A phenylalanine in one of the target's helices was the most distinctive residue of this site, an aromatic ring with leucines, methionines and a few charged side chains around it. The target was the fructose IIA component of a Pediococcus phosphotransferase system, or possibly one domain of it, and the binder was a helical minibinder of 91 residues. None of these binders was made or tested, so every structure and every effect on binding is a prediction.

Target sequence: MNEIKVIVSGHGKFASGIQAALSLLIKVPENWRFIDFTTGMSDQDLHQEFIQALGAAPFEETVFFTDLAGGTPYNVAATLAADATQLQVVAGCNLASLMETMFQTFGNAHQLANALISTSHASIKRFDPNAPISRNADLDDGI

Starting binder sequence: GEAEEARELIRRIAEKYRDNPELQRVLRRNAGDPKFVSMLRKLEEQLEVMKGKPPWQKRIFIRAFTDAARRSFPPEVVRVLTRFARRVLFR

Backbone model:
């Protein structure tokens, strides 16, 4: 099965925190990697971590999903992706988009990146005290 | 190849859960759809892990699966697969 790789990376324990949360909720796919950018790491150290996660060239279809646009994980990933269209970089990593896209099938990293963006937008909600409360529909999904 | 692997997956699931007639119907109708086969494989793998989890984790998992399935499949398929997952996890 051709699965798109996912490399989650972020500042401090962001990536390992996402991994821990996912592990409570699903079996995390084996082709997903979680790489923290912690105190004492250089850009070059992170670059080497990304290369190890990518494996041997030519690189497989991969999406880097980072915490912050313009942060070091994003910029290091963008440098790798600049000449490799099979590598895509998305910022704004969140639990909901990963959980939802895990069940979906994509032909390439570009399609997965677009799905991560759209599901991320769809998952951002503000509590509306005036909205009708549905009868346990979310808890009884599958009736 | 891929077609043979898809048929083997469908055959295996159909046999394992032969006591679920609506699942059998959905399997027969969708066996030729690679998107369906891929989602079904992922669902089965997840269900094995989720069986040992507390009820609250099972509910969140089913919600996430249902939301994902709705993006790709008609309501009948989504309903049957969601009910199947609940039956497996909450027996």
């Amino acid at each position: 099965m051709n699965e798109i790789k996912v490399i989650v990376s972020g500042h401090g324990k962001f990536a390992s925190g996402i991994q821990a949360a996912l592990s409570l909720l699903i079996k995390v796919p084996e082709n997903w990697r979680f790489i923290d950018f912690t105190t004492g790491m250089s850009d070059q150290d992170l670059h080497q971590e990304f290369i190890q996660a990518l494996g041997a060239a030519p690189f497989e279809e991969t999406v880097f999903f980072t915490d912050l646009a313009g942060g070091t994980p994003y910029n290091v990933a963008a440098t790798l992706a600049a000449d490799a269209t099979q590598l895509q970089v998305v910022a704004g990593c969140n639990l909901a988009s990963l959980m939802e896209t895990m069940f979906q099938t994509f032909g390439n990293a570009h399609q997965l990146a677009n799905a991560l963006i759209s599901t991320s937008h769809a998952s951002i909600k503000r509590f509306d005290p005036n909205a009708p409360i549905s009868r346990n529909a979310d808890l009884d999904d599958g009736i | 190849g891929e077609a043979e692997e898809a048929r083997e997956l469908i055959r295996r699931i159909a046999e394992k859960y032969r006591d679920n007639p609506e699942l059998q119907r959905v399997l027969r109708r969708n066996a030729g759809d690679p998107k369906f086969v891929s989602m079904l494989r992922k669902l089965e793998e997840q269900l094995e892990v989720m069986k040992g989890k507390p009820p609250w984790q099972k509910r969140i998992f089913i919600r996430a699966f249902t939301d994902a399935a709705r993006r790709s499949f008609p309501p009948e398929v989504v309903r049957v697969l969601t009910r199947f997952a609940r039956r497996v996890l909450f027996r």

That phenylalanine was target Phe103. At the start, binder Lys42 from helix 3 and Phe61, Phe65 and Ala68 from helix 4 all lay against it. Each step introduced one mutation into the binder and compared the result with the current lead, initially the starting design.

What p.Arg86Lys did to predicted binding in step 1 was leave it about as it was. Binder Arg86, in helix 5, had only grazed Leu139, Asp140 and Gly142 in the target's tail. Lysine kept the positive charge, hydrogen-bonded to the backbone of target Leu139 and rested against Ile143. These contacts brought no evident advantage, and arginine stayed.

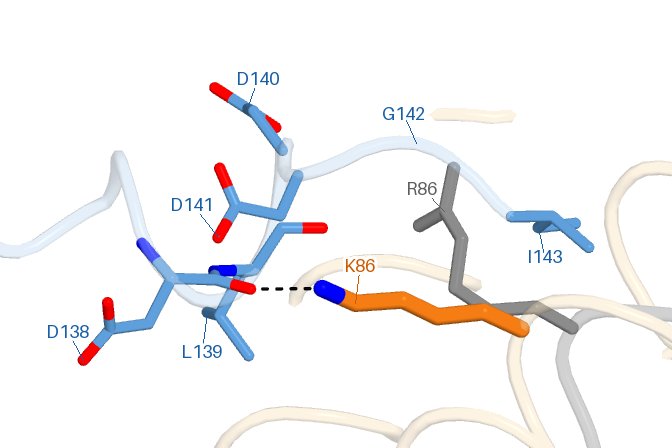
Binder p.Arg86Lys beside target residues Asp138 to Ile143, with the old side chain in gray, the new one in orange and target residues in blue. Only one of the repeated predictions is pictured each time, with dashes for its possible hydrogen bonds; some don't hold up in repeat predictions, and the text doesn't count them.

Step 2 tried p.Gln46Glu, and the computed verdict was a loss. Binder Gln46, in helix 3, had hydrogen-bonded to the backbone of target Lys27 and leaned on Lys27 and Met102. Glutamate kept these contacts and added target Ile26 and Phe103 as the binder moved. Placing a charge among such nonpolar groups probably cost more than the extra contact returned. Glutamine was retained.

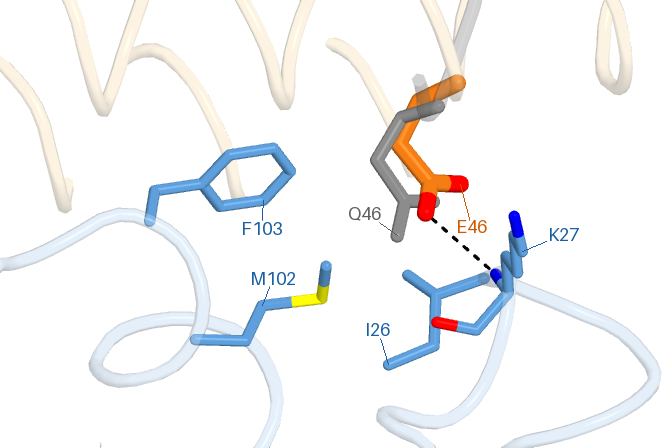
Binder p.Gln46Glu with target Ile26, Lys27, Met102 and Phe103.

With p.Lys42Trp in place in step 3, modelled binding was weaker than for the current lead. Besides touching target Phe103, binder Lys42 had made a salt bridge with target Glu3 and hydrogen bonds to the backbone of Met102 and Gln104. Tryptophan lay against target Ile26, Met102 and Phe103 but made none of those polar links. The binder repositioned, its Met39 gaining a backbone-to-backbone hydrogen bond with target Phe103 and its Gln46 leaving target Met102. A ring seemed a poor substitute for an amine that could satisfy both an acid and backbone carbonyls, and lysine stayed.

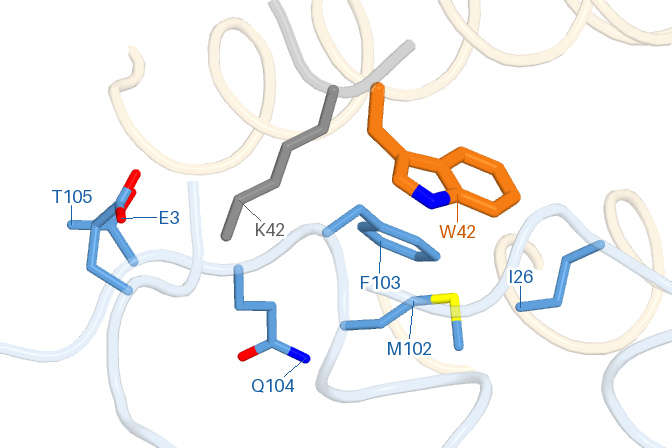
Binder p.Lys42Trp with target Glu3, Ile26, Met102, Phe103 and Gln104.

The p.Lys53Arg variant of step 4 showed better predicted binding. Binder Lys53, in the loop between helices 3 and 4, had made no lasting contact with the target. Arginine hydrogen-bonded to the backbone of target Ser23 and Leu24, and the binder settled differently. Its guanidinium group reaches farther than lysine's amine and can donate in several directions, which likely suited the carbonyls at the end of that target helix. This variant became the current lead.

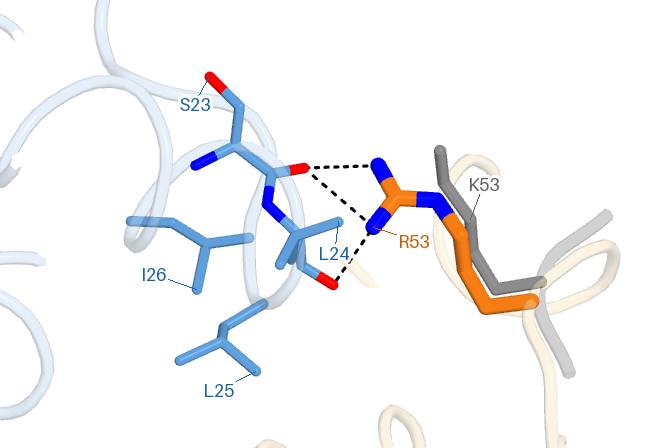
Binder p.Lys53Arg with target Ser23, Leu24, Leu25 and Ile26.

In step 5, p.Ala68Phe weakened computed binding. Binder Ala68, in helix 4, had sat against target Glu100 and Phe103, and the ring found only the same partners. Meanwhile binder Arg71 lost its packing against target Glu100 and Thr119, and binder Asp67 was no longer near the like-charged Glu100. The added bulk may have propped this part of the helix away from the target. Alanine was kept.

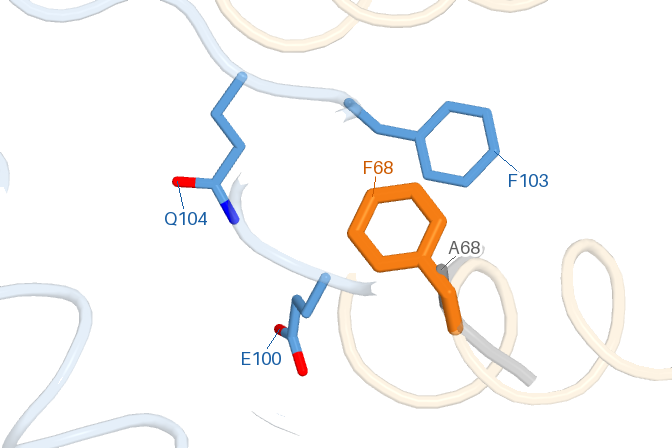
Binder p.Ala68Phe with target Glu100, Phe103 and Gln104, the old binder superimposed on the new pose.

Step 6 brought p.Glu2Ile, which left predicted binding much as it was. Binder Glu2, in helix 1, had hydrogen-bonded to the backbone of target Met1, whereas isoleucine made no regular contact. A bond between two chain ends, which are often mobile, was apparently worth little. The mutation was not carried forward.

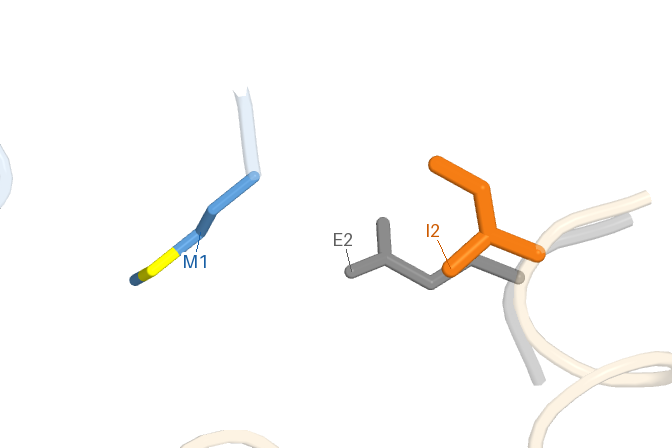
Binder p.Glu2Ile with target Met1.

For p.Arg83Asn in step 7, the modelled verdict was neutral. Neither arginine nor asparagine at this position in binder helix 5 engaged the target consistently, so shortening the side chain and removing its charge had no contact to disturb. The current lead stood.

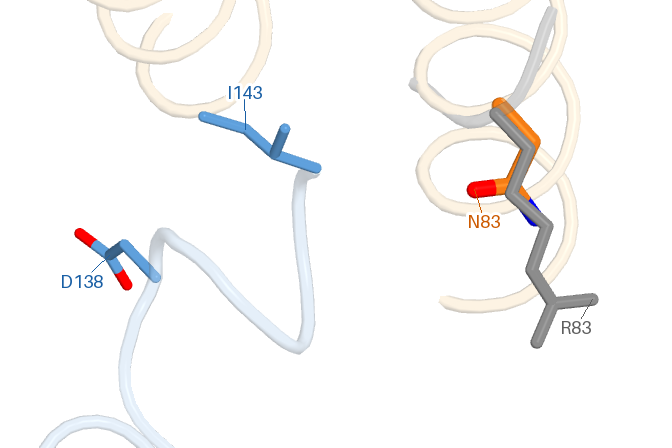
Binder p.Arg83Asn with target Asp138 and Ile143.

With p.Ala68Leu in step 8, expected binding fell below that of the current lead. Leucine added target Met99 to alanine's partners, Glu100 and Phe103. However, the binder moved, its Ala64 coming off target Met99 and its Arg71 off target Thr119. Both an aromatic and an aliphatic replacement had now displaced neighbouring contacts, which suggested that space here was tight. Alanine again remained.

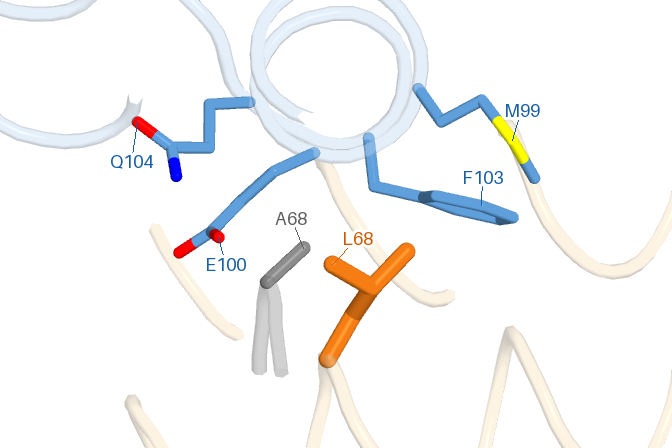
Binder p.Ala68Leu with target Met99, Glu100 and Phe103.

Step 9 returned to p.Arg86Lys, now alongside binder Arg53, and the variant showed essentially unchanged predicted binding. In this model binder Arg86 had formed a salt bridge with target Asp138, while lysine lay against target Leu139 instead. Giving up the ion pair had no clear cost, and the mutation was set aside.

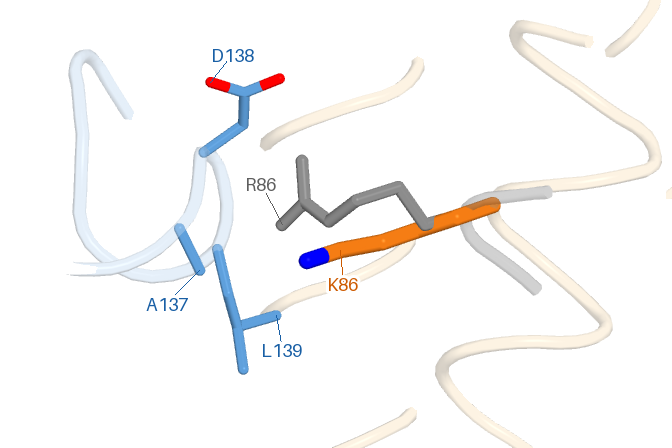
Binder p.Arg86Lys with target Ala137, Asp138 and Leu139.

In step 10, p.Gln57Glu reduced modelled binding. Binder Gln57, early in helix 4, had rested on target Leu24, and glutamate did too, though the binder's placement changed. The contacts alone did not explain the loss. Possibly a carboxylate, which cannot donate hydrogen bonds as an amide does, was unwelcome beside a leucine and backbone carbonyls. Glutamine stayed.

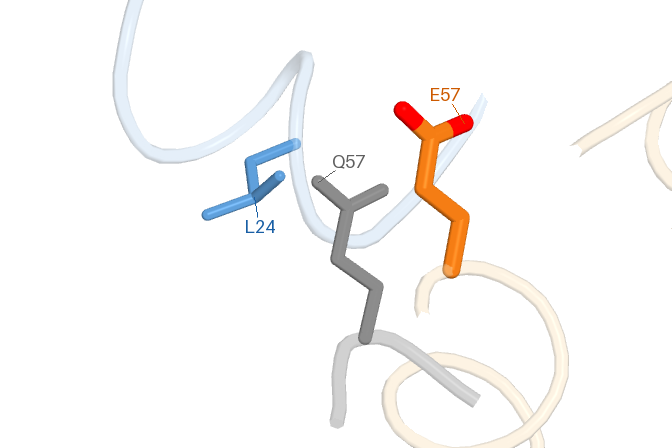
Binder p.Gln57Glu with target Leu24.

What p.Gln46Asn did in step 11 was strengthen predicted binding. Asparagine, one methylene shorter than glutamine, preserved the hydrogen bond to the backbone of target Lys27 and the contact with that residue, but no longer reached Met102. Binder Gln57 also gained contact with target Leu25. The shorter amide may have let the surfaces fit more snugly, without the charge that glutamate had brought. This became the current lead, carrying Asn46 and Arg53.

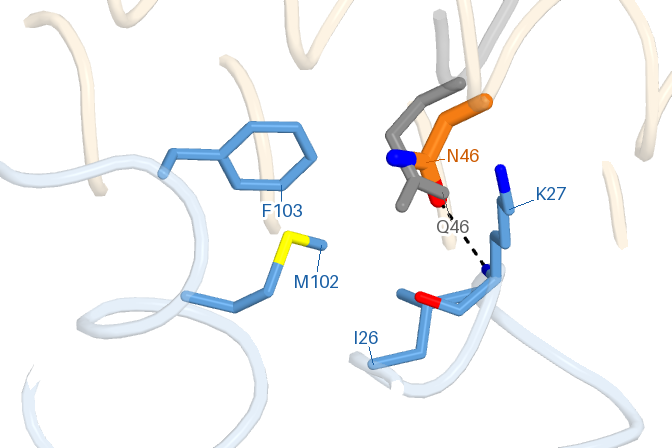
Binder p.Gln46Asn with target Ile26, Lys27, Met102 and Phe103.

Step 12 put p.Arg86Lys on this new background, and the computed verdict was neutral. Binder Arg86 had merely brushed target Asp138, and lysine merely brushed Ile143. Partners that changed from model to model suggested that the target's tail offered no firm hold. Arginine was left in place.

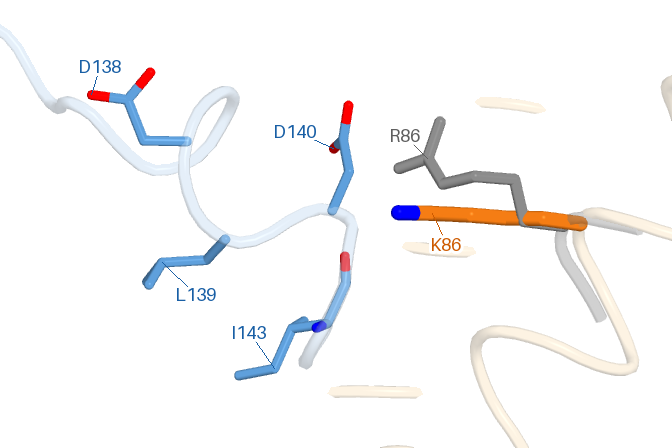
Binder p.Arg86Lys with target Asp138, Leu139, Asp140 and Ile143.

With p.Arg53Tyr in step 13, predicted binding was weaker than for the current lead. Tyrosine only skimmed target Ser23 and Leu24, where arginine had hydrogen-bonded to the backbone, and binder Met50 and Gln57 both lost touch with target Leu25. New links, a salt bridge from binder Arg41 to target Glu3 and a hydrogen bond from binder Gln57 to the target Leu24 backbone, did not compensate. Since lysine had also done less well, the guanidinium group seemed to matter more than charge or size alone. Arginine was kept.

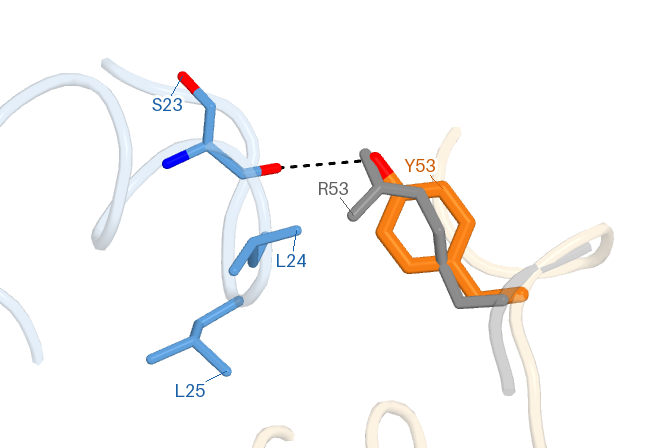
Binder p.Arg53Tyr with target Ser23, Leu24 and Leu25.

The p.Ile62Val variant of step 14 showed about the same modelled binding. Neither side chain at this position in binder helix 4 had a persistent target partner. Binder Asn46 picked up contact with target Phe103, to no clear benefit, and the current lead kept isoleucine.

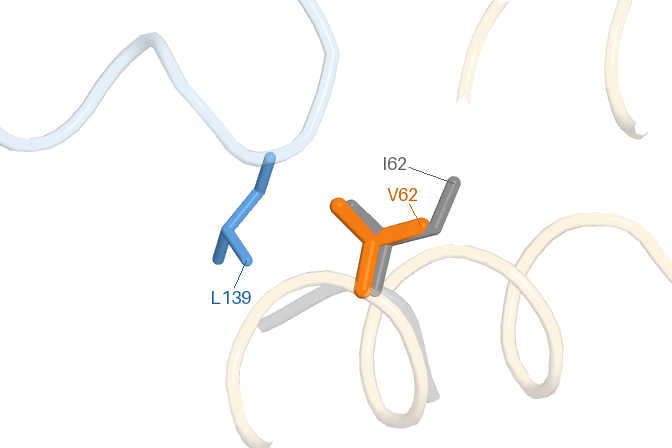
Binder p.Ile62Val with target Leu139.

In step 15, p.Met50Lys had little effect on expected binding. Binder Met50, in helix 3, had lain against target Leu25. Lysine preserved that contact and added hydrogen bonds to the backbone of target Leu24 and Leu25, while binder Phe61 gained target Ile26. Binder Ser38 traded its hydrogen bond with target Thr105 for simple contact there and a bond to the Phe103 backbone, and binder Lys42 lost its bonds to the backbone of target Met102 and Gln104. Gains and losses plausibly cancelled, and methionine remained.

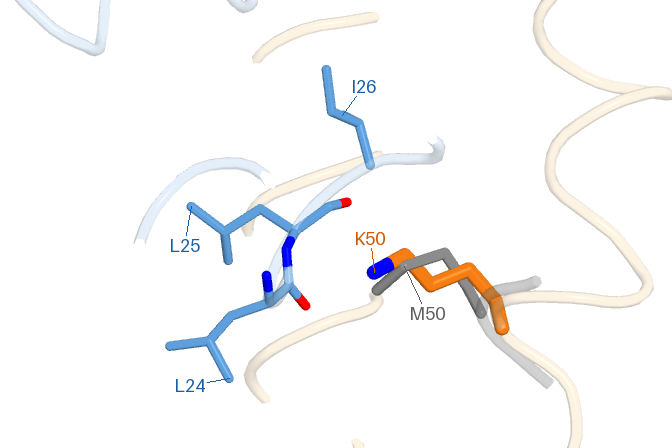
Binder p.Met50Lys with target Leu24, Leu25 and Ile26.

Step 16 introduced p.Arg63Ala, which left predicted binding about where it stood. Binder Arg63, in helix 4, had paired with target Asp138 in the starting design, but had no stable partner in the current lead, and alanine had none either. That early salt bridge appeared dispensable by this stage. The mutation was not adopted.

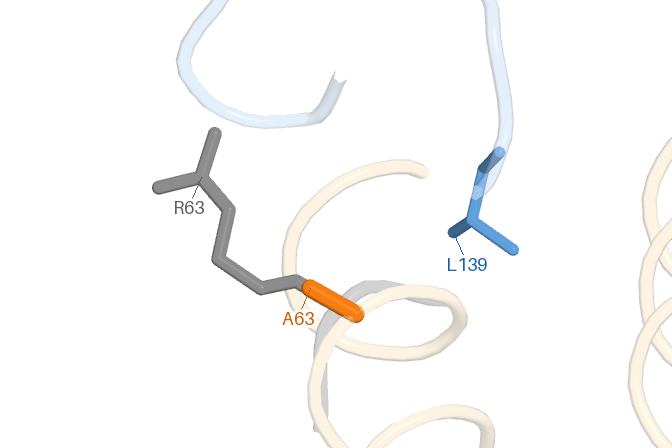
Binder p.Arg63Ala with target Leu139.

For p.Phe61Leu in step 17, the computed verdict was a gain. Binder Phe61, in helix 4, had pressed against target Phe103, and leucine did likewise. Binder Asn46 now also touched target Phe103 and binder Ile60 reached target Met99, although binder Gln57 left target Leu25. A smaller side chain that was still hydrophobic probably gave its neighbours room to close in. Leu61 joined Asn46 and Arg53 in the current lead.

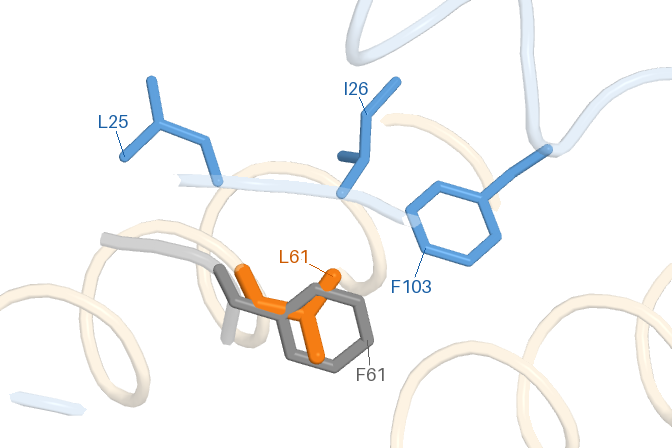
Binder p.Phe61Leu with target Leu25, Ile26 and Phe103.

With p.Ser38Asp in step 18, modelled binding roughly matched that of the current lead. Like serine, aspartate at this position in binder helix 3 hydrogen-bonded to target Thr105. It also touched target Met1, but brought a negative charge near target Glu3, and binder Lys42 lost its salt bridge to that glutamate. The added contact may have offset the poorer electrostatics. Serine stayed.

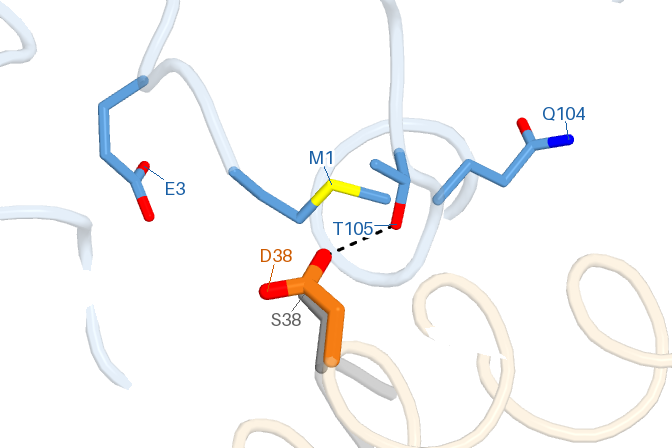
Binder p.Ser38Asp with target Met1, Glu3 and Thr105.

The p.Asp67Arg variant of step 19 showed no real change in predicted binding. Binder Asp67, in helix 4, had lain against target Glu100 despite their shared charge. Arginine made a salt bridge with that glutamate but approached the positive target Lys125. One repulsion had seemingly been exchanged for another, and aspartate was retained.

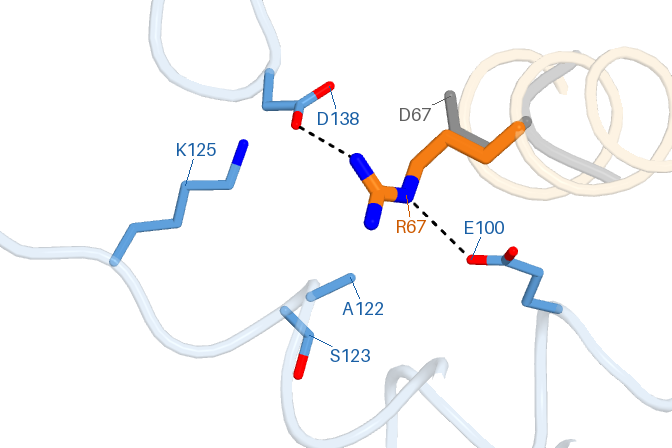
Binder p.Asp67Arg with target Glu100, Ala122, Lys125 and Asp138.

The best design overall came from step 17 and combined p.Gln46Asn, p.Lys53Arg and p.Phe61Leu. It was predicted to bind far better than the starting design, with a confidently modelled interface.

Final binder sequence: GEAEEARELIRRIAEKYRDNPELQRVLRRNAGDPKFVSMLRKLEENLEVMKGRPPWQKRILIRAFTDAARRSFPPEVVRVLTRFARRVLFR

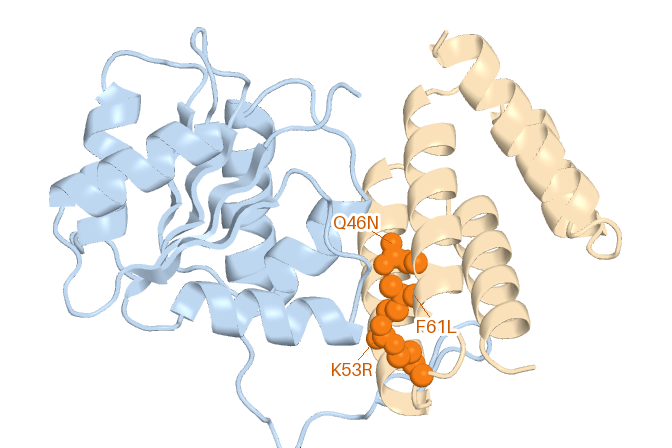
The whole final complex, with the target in pale blue, the binder in pale orange and the side chains that differ from the start as orange spheres.

The predictions favored a close, uncrowded hydrophobic fit from binder helices 3 and 4. Around target Phe103, binder Leu61 did better than phenylalanine and Ala68 better than either larger replacement, with Phe65 alongside them. Binder Met50, Trp56 and Ile60 covered target Leu25, and binder Ile60 and Ala64 met target Met99. Of these, only positions 50, 61 and 68 were varied, and position 50 also tolerated lysine.

Around that core, the predictions favored side chains that could hydrogen-bond to the target's backbone: Arg53 for target Leu24, a short neutral amide at binder position 46 for target Lys27, and Lys42 for target Met102 and Gln104, with a salt bridge to Glu3 as well. Binder Ser38 bonded to target Thr105, and untested salt bridges joined binder Glu45 to target Lys27 and binder Arg71 to target Glu100. Contacts with the target's chain ends and a charge reversal at binder position 67 made little computed difference. The changes to avoid, by these predictions, were glutamate at binder position 46 or 57, an aromatic ring in place of Lys42 or Arg53, and extra bulk at position 68.